Mutating a minibinder against a Hevea brasiliensis latex protein

The target is a Bet v I/Major latex protein domain-containing protein from Hevea brasiliensis.

Target sequence: MAFVTATAGVQVLIKSLPDTFWTKIQDSANSFPEAAPNLYSSIAVSGTGYAKSSMAQILRISKTRLSLSLKNSRGKLAYTVTDGDILQKYKVKTFQAEIIYPNTGKWVEWIWTYNYLPEDKTRILELDEEIAVITVKTLAKLDSYIQNKLT

Starting minibinder: MEEIELILWPSSEADSGIRELRRIILQLRVLLRVIDDPEERRAIIEKLKKVEEELDKEIEEEE

Here is the predicted structure of the unmutated complex.
């Protein structure tokens, strides 16, 4: 019974100015449900108001509830998923992710890392596809949301 | 959303033709699930079929 680590990611080209886009990434508790209401039904922030340091957040993504530990730093938004239906469905352990500021042109990167048992390999291929769809849609809808507000 | 440009990077390495073809197939499947334009979807489906045929050929040559 040995867990294996997997890492995958997407890079999405945005039209928005990087700093404008990044402001929305850092405000994901509000911006994600606003830009992608079909993907994010609610994001609840534990504690009082919007803390700018590391804080726990509870995200509900469409039909999936997630509990997150969020860390905001220069050029990176990192989170660890501590509970959620997607992780339970795919039987993965230790799900971590990062959204990375577009330092090269306007490419935004979203990377995720998890641990799984080799016997669950088929299930993992489905997981990567599902995460890739959600992350690409999130970035694209956020980009479109920003562009539509500018007109 | 004709302007989604996407790169899926392999989980660890893309050192074989079969692994690269499987990665490309995954990328095309993701694009099909995010693109709404019928003409773009049709083009992606056609490319997906071609890549799937190339994968089948590579698997047979490995045997």
């Amino acid at each position: 019974m040995a867990f294996v680590t997997a890492t995958a990611g997407v890079q999405v080209l945005i039209k928005s100015l990087p700093d404008t886009f990044w402001t929305k990434i850092q405000d994901s508790a509000n911006s994600f449900p606003e830009a992608a209401p079909n993907l994010y039904s609610s994001i609840a922030v534990s504690g009082t108001g919007y803390a700018k340091s590391s804080m726990a957040q509870i995200l509900r993504i469409s039909k999936t509830r997630l509990s997150l530990s969020l860390k905001n730093s220069r050029g990176k938004l990192a989170y660890t998923v501590t509970d959620g239906d997607i992780l339970q469905k795919y039987k993965v352990k230790t799900f971590q992710a990062e959204i990375i500021y577009p330092n090269t042109g306007k490419w935004v990167e979203w990377i995720w890392t998890y641990n799984y048992l080799p016997e669950d390999k088929t299930r993992i291929l489905e997981l990567d596809e599902e995460i890739a769809v959600i992350t690409v849609k999130t970035l694209a809808k956020l980009d479109s949301y920003i562009q539509n507000k500018l007109t | 959303m004709e302007e989604i440009e996407l790169i899926l990077w392999p989980s660890s390495e893309a050192d074989s033709g079969i692994r690269e073809l499987r990665r490309i197939i995954l990328q095309l499947r993701v694009l099909l699930r995010v693109i709404d334009d019928p003409e773009e979807r049709r083009a992606i489906i056609e490319k997906l079929k071609k890549v799937e045929e190339e994968l089948d050929k590579e698997i047979e040559e490995e045997e």

All structures and binding changes here are computed predictions, unconfirmed by measurement.

1. Mutant E5R is predicted to enhance binding. Glu5, on the binder's strand, only grazes target Gln11, whereas Arg5 pairs with its backbone and lies against target Trp107. Arginine suits aromatic faces, and it may help seat the strand, since binder Glu3 also gains a backbone hydrogen bond with target Leu13. This design becomes the current lead.

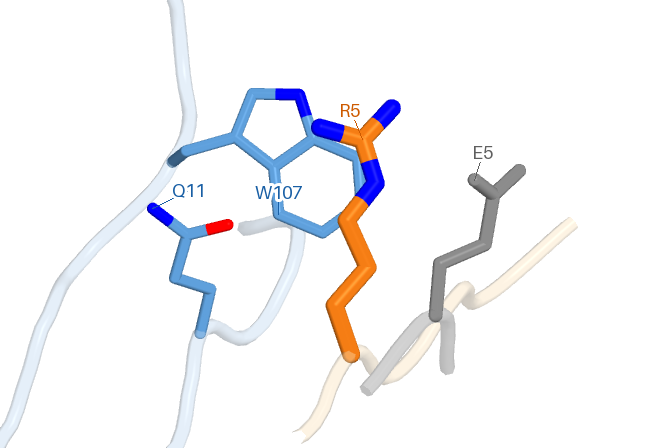
E5R beside target Gln11 and Trp107, with the old side chain gray, the new one orange and target residues blue. Here and below, any dashes link polar atoms that lie close in one sampled model; the text goes by what most predictions agree on, which may be fewer bonds.

2. With E2N/R5H/R29E, predicted binding gets far worse. No reliable bound structure emerges. Binder Glu2 has no stable contact to lose, but Arg5 rests on target Trp107, and Arg29, in the first helix, forms a salt bridge with target Glu129. Glu29 would likely repel that partner, though the individual effects cannot be separated.

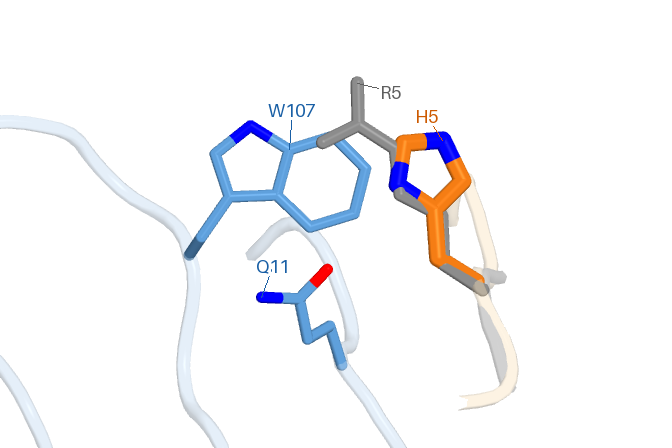
R5H with target Gln11 and Trp107.

3. If L6K/P10Q/R33F is introduced, binding is expected to weaken sharply. The binder's placement becomes uncertain. Its Pro10 has no lasting contact, but Lys6 puts a charge where leucine meets target Val10, and Phe33 cannot reproduce arginine's salt bridges to target Glu129 and Glu130. Either could contribute.

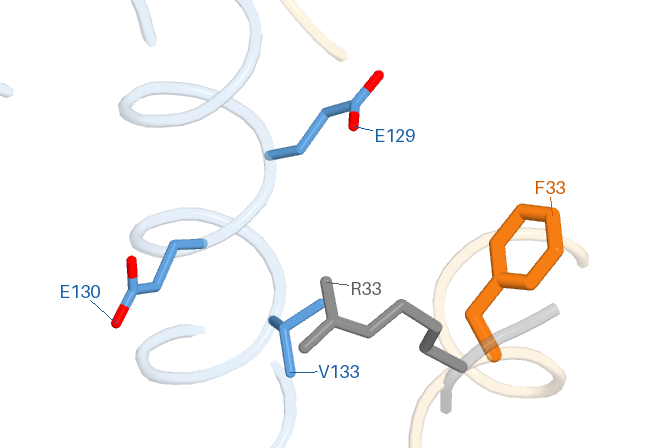
R33F with target Glu129, Glu130 and Val133.

4. The prediction for E3Q/R5T/R33N is strongly affinity-reducing. The model finds no convincing complex. Binder Glu3, which lies against target Leu13, changes only modestly. Losing the arginines seems more consequential, since short, neutral side chains poorly replace their contacts with target Trp107, Glu129 and Glu130.

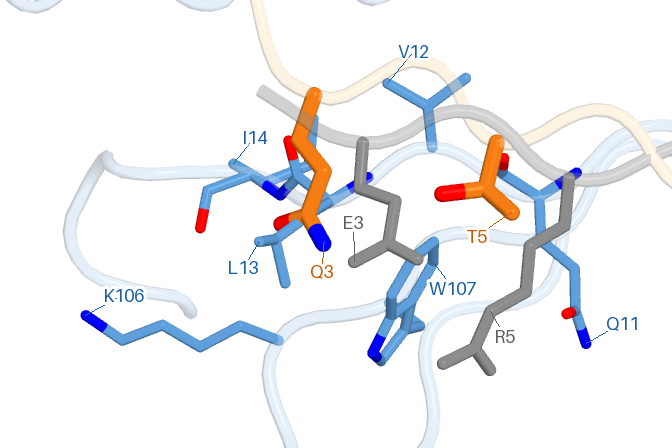
R5T and E3Q near target Gln11, Leu13 and Trp107.

5. Variant L6V/L8G/V30I behaves as a weaker binder in the model. Binder Val6 loses leucine's contact with target Val10, while Ile30 keeps target Ala132 and Val133 but loses Glu129. Gly8, like the leucine it replaces, only brushes target Thr7 and Ala8. Reduced packing and a more flexible strand are both plausible causes.

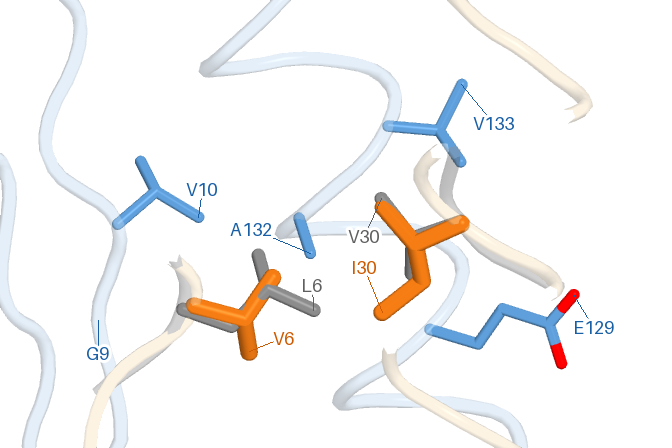
V30I and L6V near target Val10, Glu129, Ala132 and Val133.

6. Mutant M1Y/I7R/L8T leaves predicted binding about the same. Binder Arg7 keeps isoleucine's backbone bond to target Gly9 and adds a salt bridge to target Glu109. Tyr1 gives up methionine's faint contact with target Leu13, and Thr8 remains in only light contact. Gains and losses may cancel, and the current lead stays.

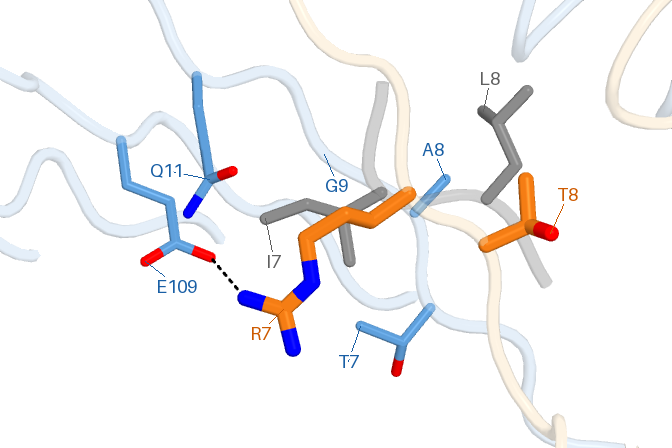
I7R and L8T near target Thr7, Ala8, Gly9, Gln11 and Glu109.

7. When it comes to L26Y, predicted binding gets worse. In the binder's first helix, tyrosine retains leucine's packing against target Glu129 and adds a hydrogen bond to the backbone of target Asp128. The contacts do not explain the decline, but they show that an extra hydrogen bond need not help.

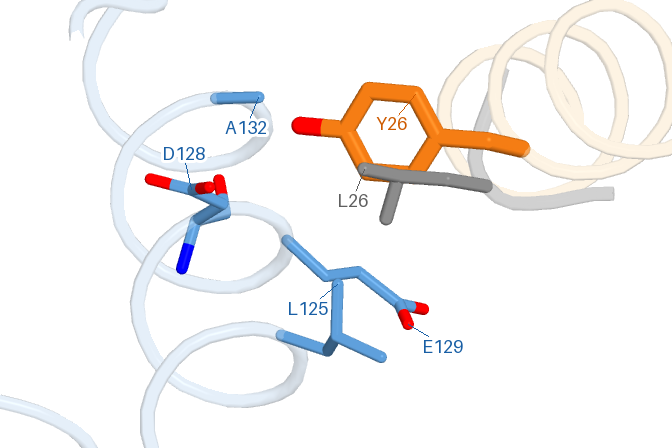
L26Y among target Leu125, Asp128, Glu129 and Ala132.

8. If R5A/L26Y/R33A is introduced, modelled binding weakens greatly. No dependable binding mode remains. L26Y alone is less damaging, so the alanines probably add to the loss by removing the side chains that reach target Trp107 and the Glu129/Glu130 pair.

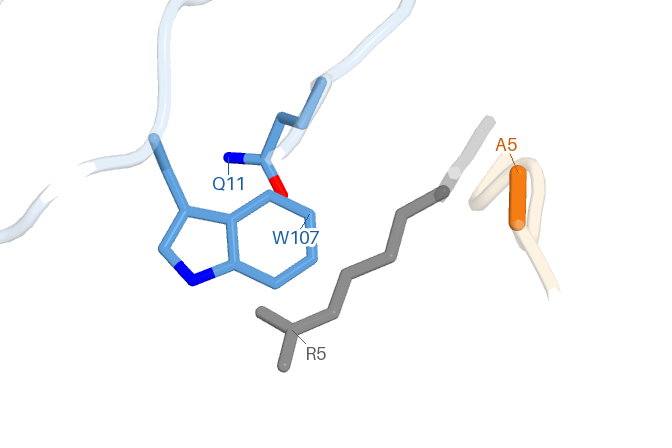
R5A with target Gln11 and Trp107.

9. On its own, I7R is predicted to be strongly affinity-enhancing. Binder Arg7 trades isoleucine's packing on target Gly9 and Gln11 for the Glu109 salt bridge, keeping its backbone bond. Binder Leu8 now settles against target Trp112 and Ala132, and binder Trp9 against target Leu125. This suggests that M1Y, L8T or both masked the benefit in design 6. The design becomes the current lead.

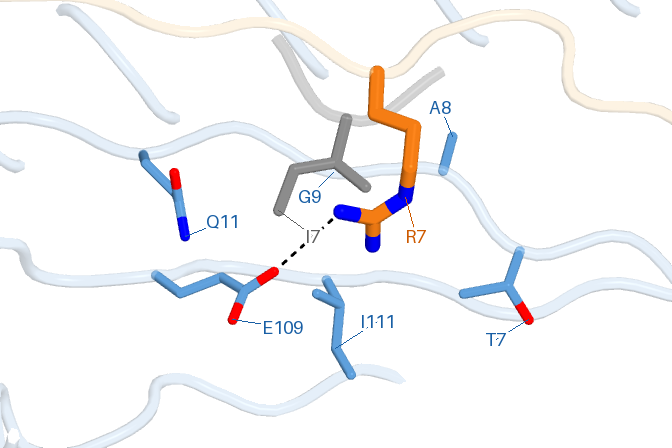
I7R near target Gly9, Gln11, Glu109 and Ile111.

10. Variant L6F is modelled as a severely compromised binder. Phenylalanine meets target Val12 and Val136 instead of Val10, and the binder shifts. Its Arg5 takes over the backbone bond to target Leu13 from Glu3, and its Ile4 moves from target Val136 to Ala140. The ring seems too bulky to keep the strand in register.

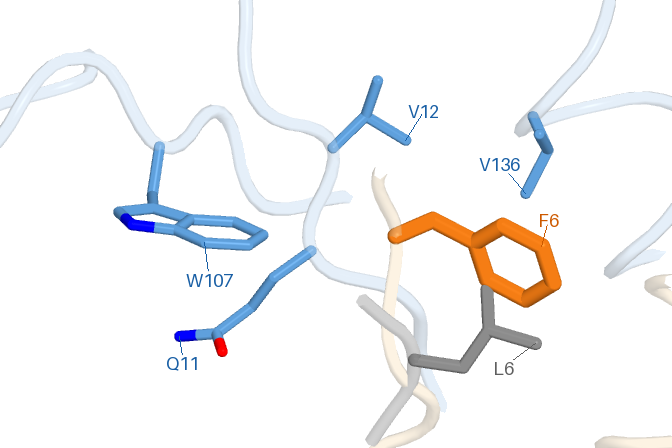
L6F near target Gln11, Val12, Trp107 and Val136.

11. Mutant E3G/W9D/P10N shows enhanced binding in the prediction. All three mutations lie in binder loops flanking the strand. Gly3 loses side-chain packing but keeps the backbone bond to target Leu13. Asp9 retains tryptophan's contacts with target Leu125 and Asp128 and adds a salt bridge to Lys121. Asn10, which has the backbone NH that proline lacks, replaces packing on target Ala6 and Thr7 with hydrogen bonding to Thr7's backbone. Together these appear to outweigh binder Arg19 approaching the like-charged target Lys121, and the trio passes into the current lead.

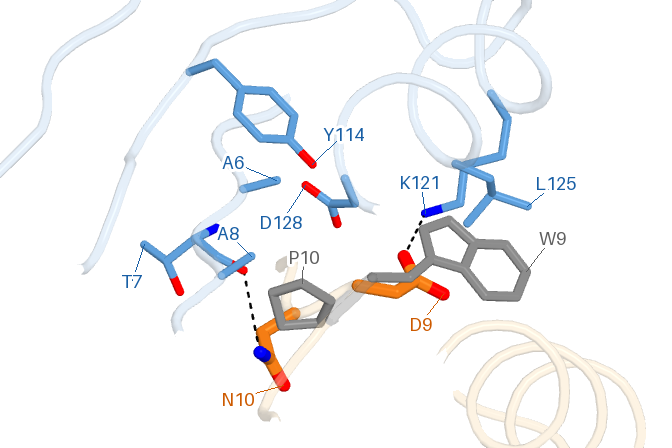
W9D and P10N near target Ala6, Thr7, Lys121, Leu125 and Asp128.

12. With S16T, predicted binding stays about where it was. Neither serine nor threonine at this binder loop position holds a contact with the target, so the extra methyl probably matters little. Ser16 is retained.

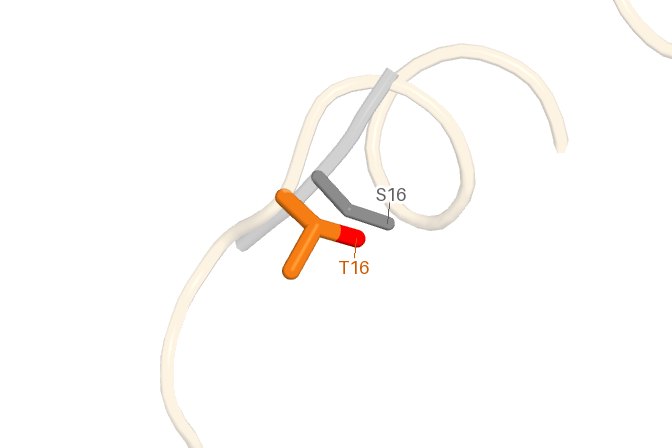
S16T, with no target residue close enough to draw.

13. If L8S is introduced, binding is expected to fall steeply. Binder Leu8 nestles against target Trp112 and Ala132, whereas the small, polar serine only skims Thr7 and Ala8. Binder Leu6 also loses target Val10, and Asp9 loses target Lys121 and Leu125. Leucine apparently anchors its neighbors too.

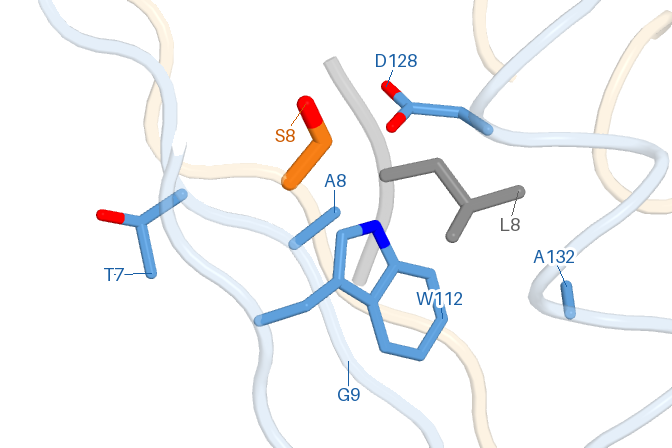
L8S near target Thr7, Ala8, Trp112 and Ala132.

14. The computed verdict on L8S/S16T/A43E is strongly affinity-reducing. Binder positions 16 and 43, the latter in the second helix, stay clear of the target. Ser8 again loses target Trp112 and Ala132, and binder Asp9 loses its salt bridge. L8S alone could account for the result.

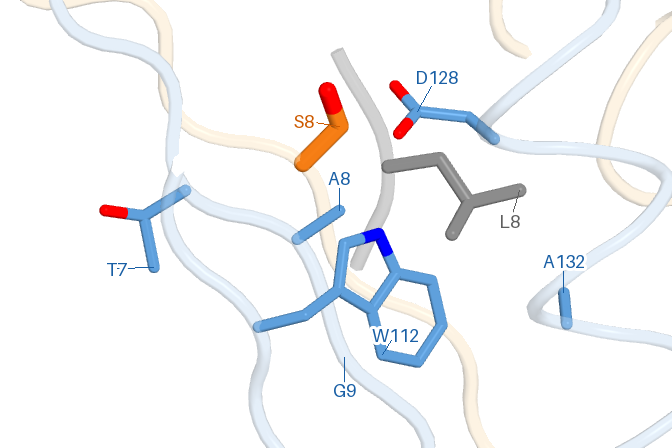
L8S with target Gly9, Trp112, Asp128 and Ala132.

15. Variant L8S/R29K/K47E is predicted to be a much poorer binder. Binder Lys29 still leans on target Glu129 but lacks arginine's salt bridge, and position 47 touches the target neither before nor after. Ser8 again leaves target Trp112 and Ala132 uncovered, so any cost of R29K is hard to judge.

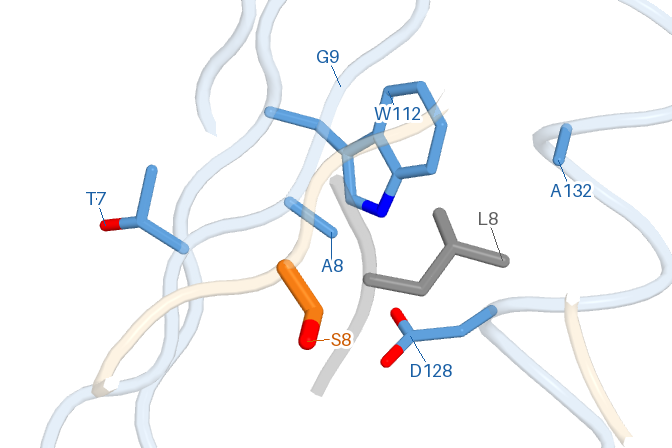
L8S beside target Thr7, Trp112 and Ala132.

16. Mutant E53R roughly preserves predicted binding. This site in the binder's second helix has no steady partner on the target with either charge, which probably explains the tolerance. The mutation is not kept.

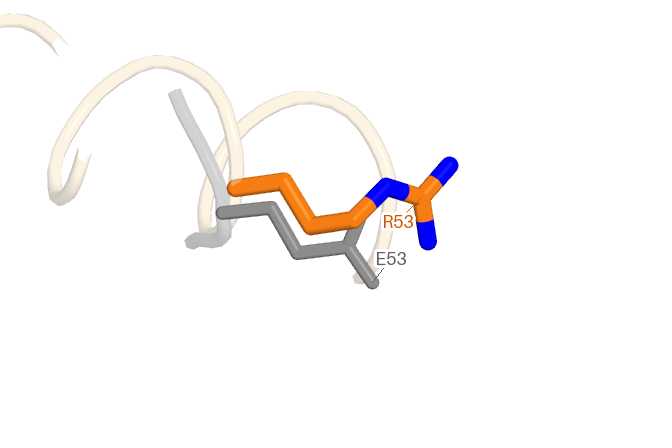
E53R, with no target residue within drawing range.

17. As for R22E, modelled binding hardly moves. Neither side chain at this site in the binder's first helix engages the target. A backbone bond appears between binder Ser12 and target Thr5 without evident benefit, and the current lead stands.

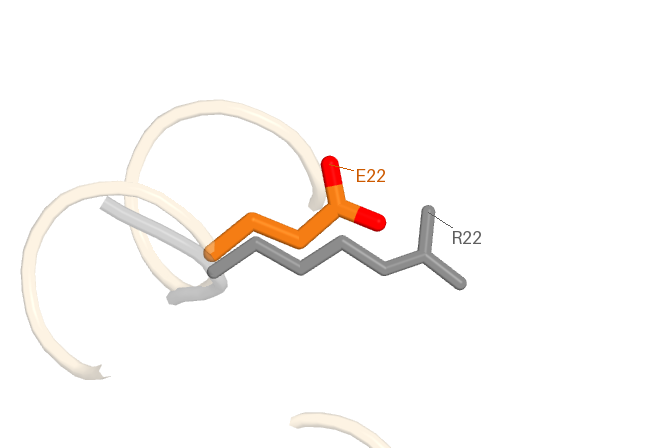
R22E, with no target residue near enough to show.

18. If V30K is introduced, predicted binding drops drastically. Binder Val30 fits against target Glu129, Ala132 and Val133, but with lysine the complex cannot be placed reliably. Despite the nearby glutamate, a long, charged side chain seems ill suited to this largely nonpolar spot.

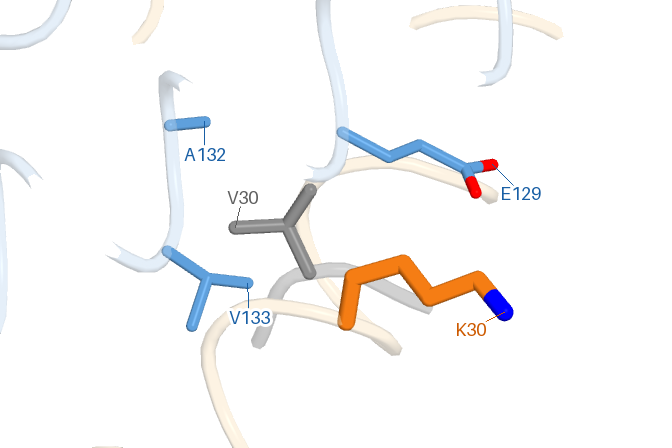
V30K with target Glu129, Ala132 and Val133.

19. L8S/R29K/R42K is computed to be strongly affinity-reducing. Binder position 42 makes no stable contact with either residue. Ser8 loses its hold on target Trp112 and Ala132, while binder Lys29 and Asp9 lack the salt bridges to target Glu129 and Lys121. Losing Leu8 is again a sufficient explanation.

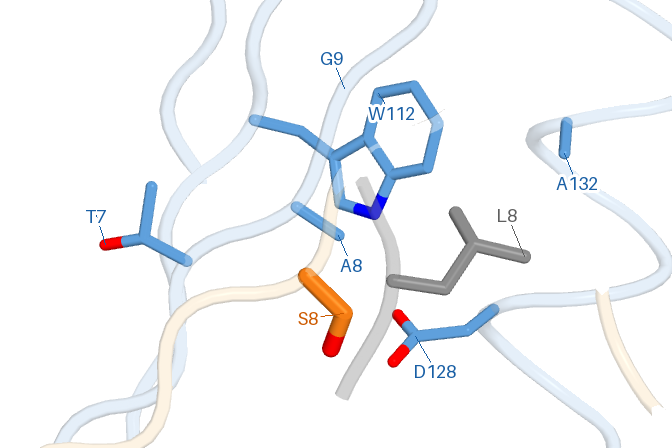
L8S among target Thr7, Ala8, Trp112, Asp128 and Ala132.

The best design overall is design 11, which carries E3G/E5R/I7R/W9D/P10N and is predicted to bind far better than the starting minibinder.

Final sequence: MEGIRLRLDNSSEADSGIRELRRIILQLRVLLRVIDDPEERRAIIEKLKKVEEELDKEIEEEE

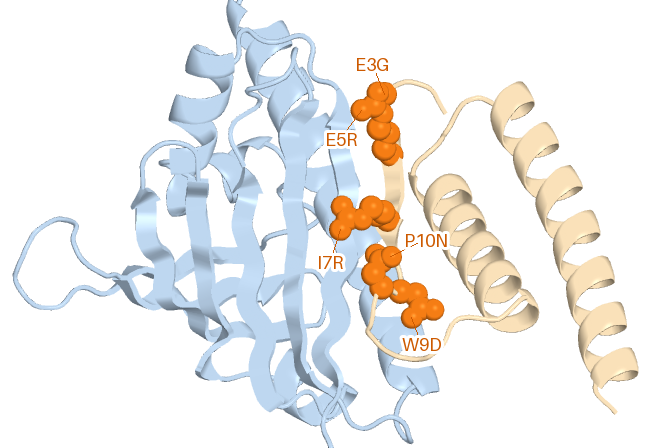
The final complex, with the target pale blue, the binder pale orange and side chains that differ from the start as orange spheres.

For this target, the predictions favor a binder strand that pairs with the backbone of target Thr7, Gly9, Gln11 and Leu13. Arginines suit binder positions 5 and 7, reaching target Trp107 and Glu109. Between and beside them, the strand needs well-fitted aliphatic side chains: Leu6 against target Val10, and Leu8 against target Trp112 and Ala132, with Ile4 also resting on target Val136. Binder Gly3, Asp9 and Asn10 are favored as a set, with Asp9 facing target Lys121.

On the binder's first helix, the predictions favor keeping Leu26 and Val30 against the target helix, with Val34 extending the packing toward target Val136 and Lys137. Arg29 pairs with target Glu129, and Arg33 with both Glu129 and Glu130. These arginines look worth keeping, although neither is mutated alone.

The changes to avoid are aromatic bulk at binder positions 6 and 26, a small polar residue at 8, and lysine at 30. The substitutions tried at binder positions 16, 22 and 53, away from the interface, offer no predicted gain.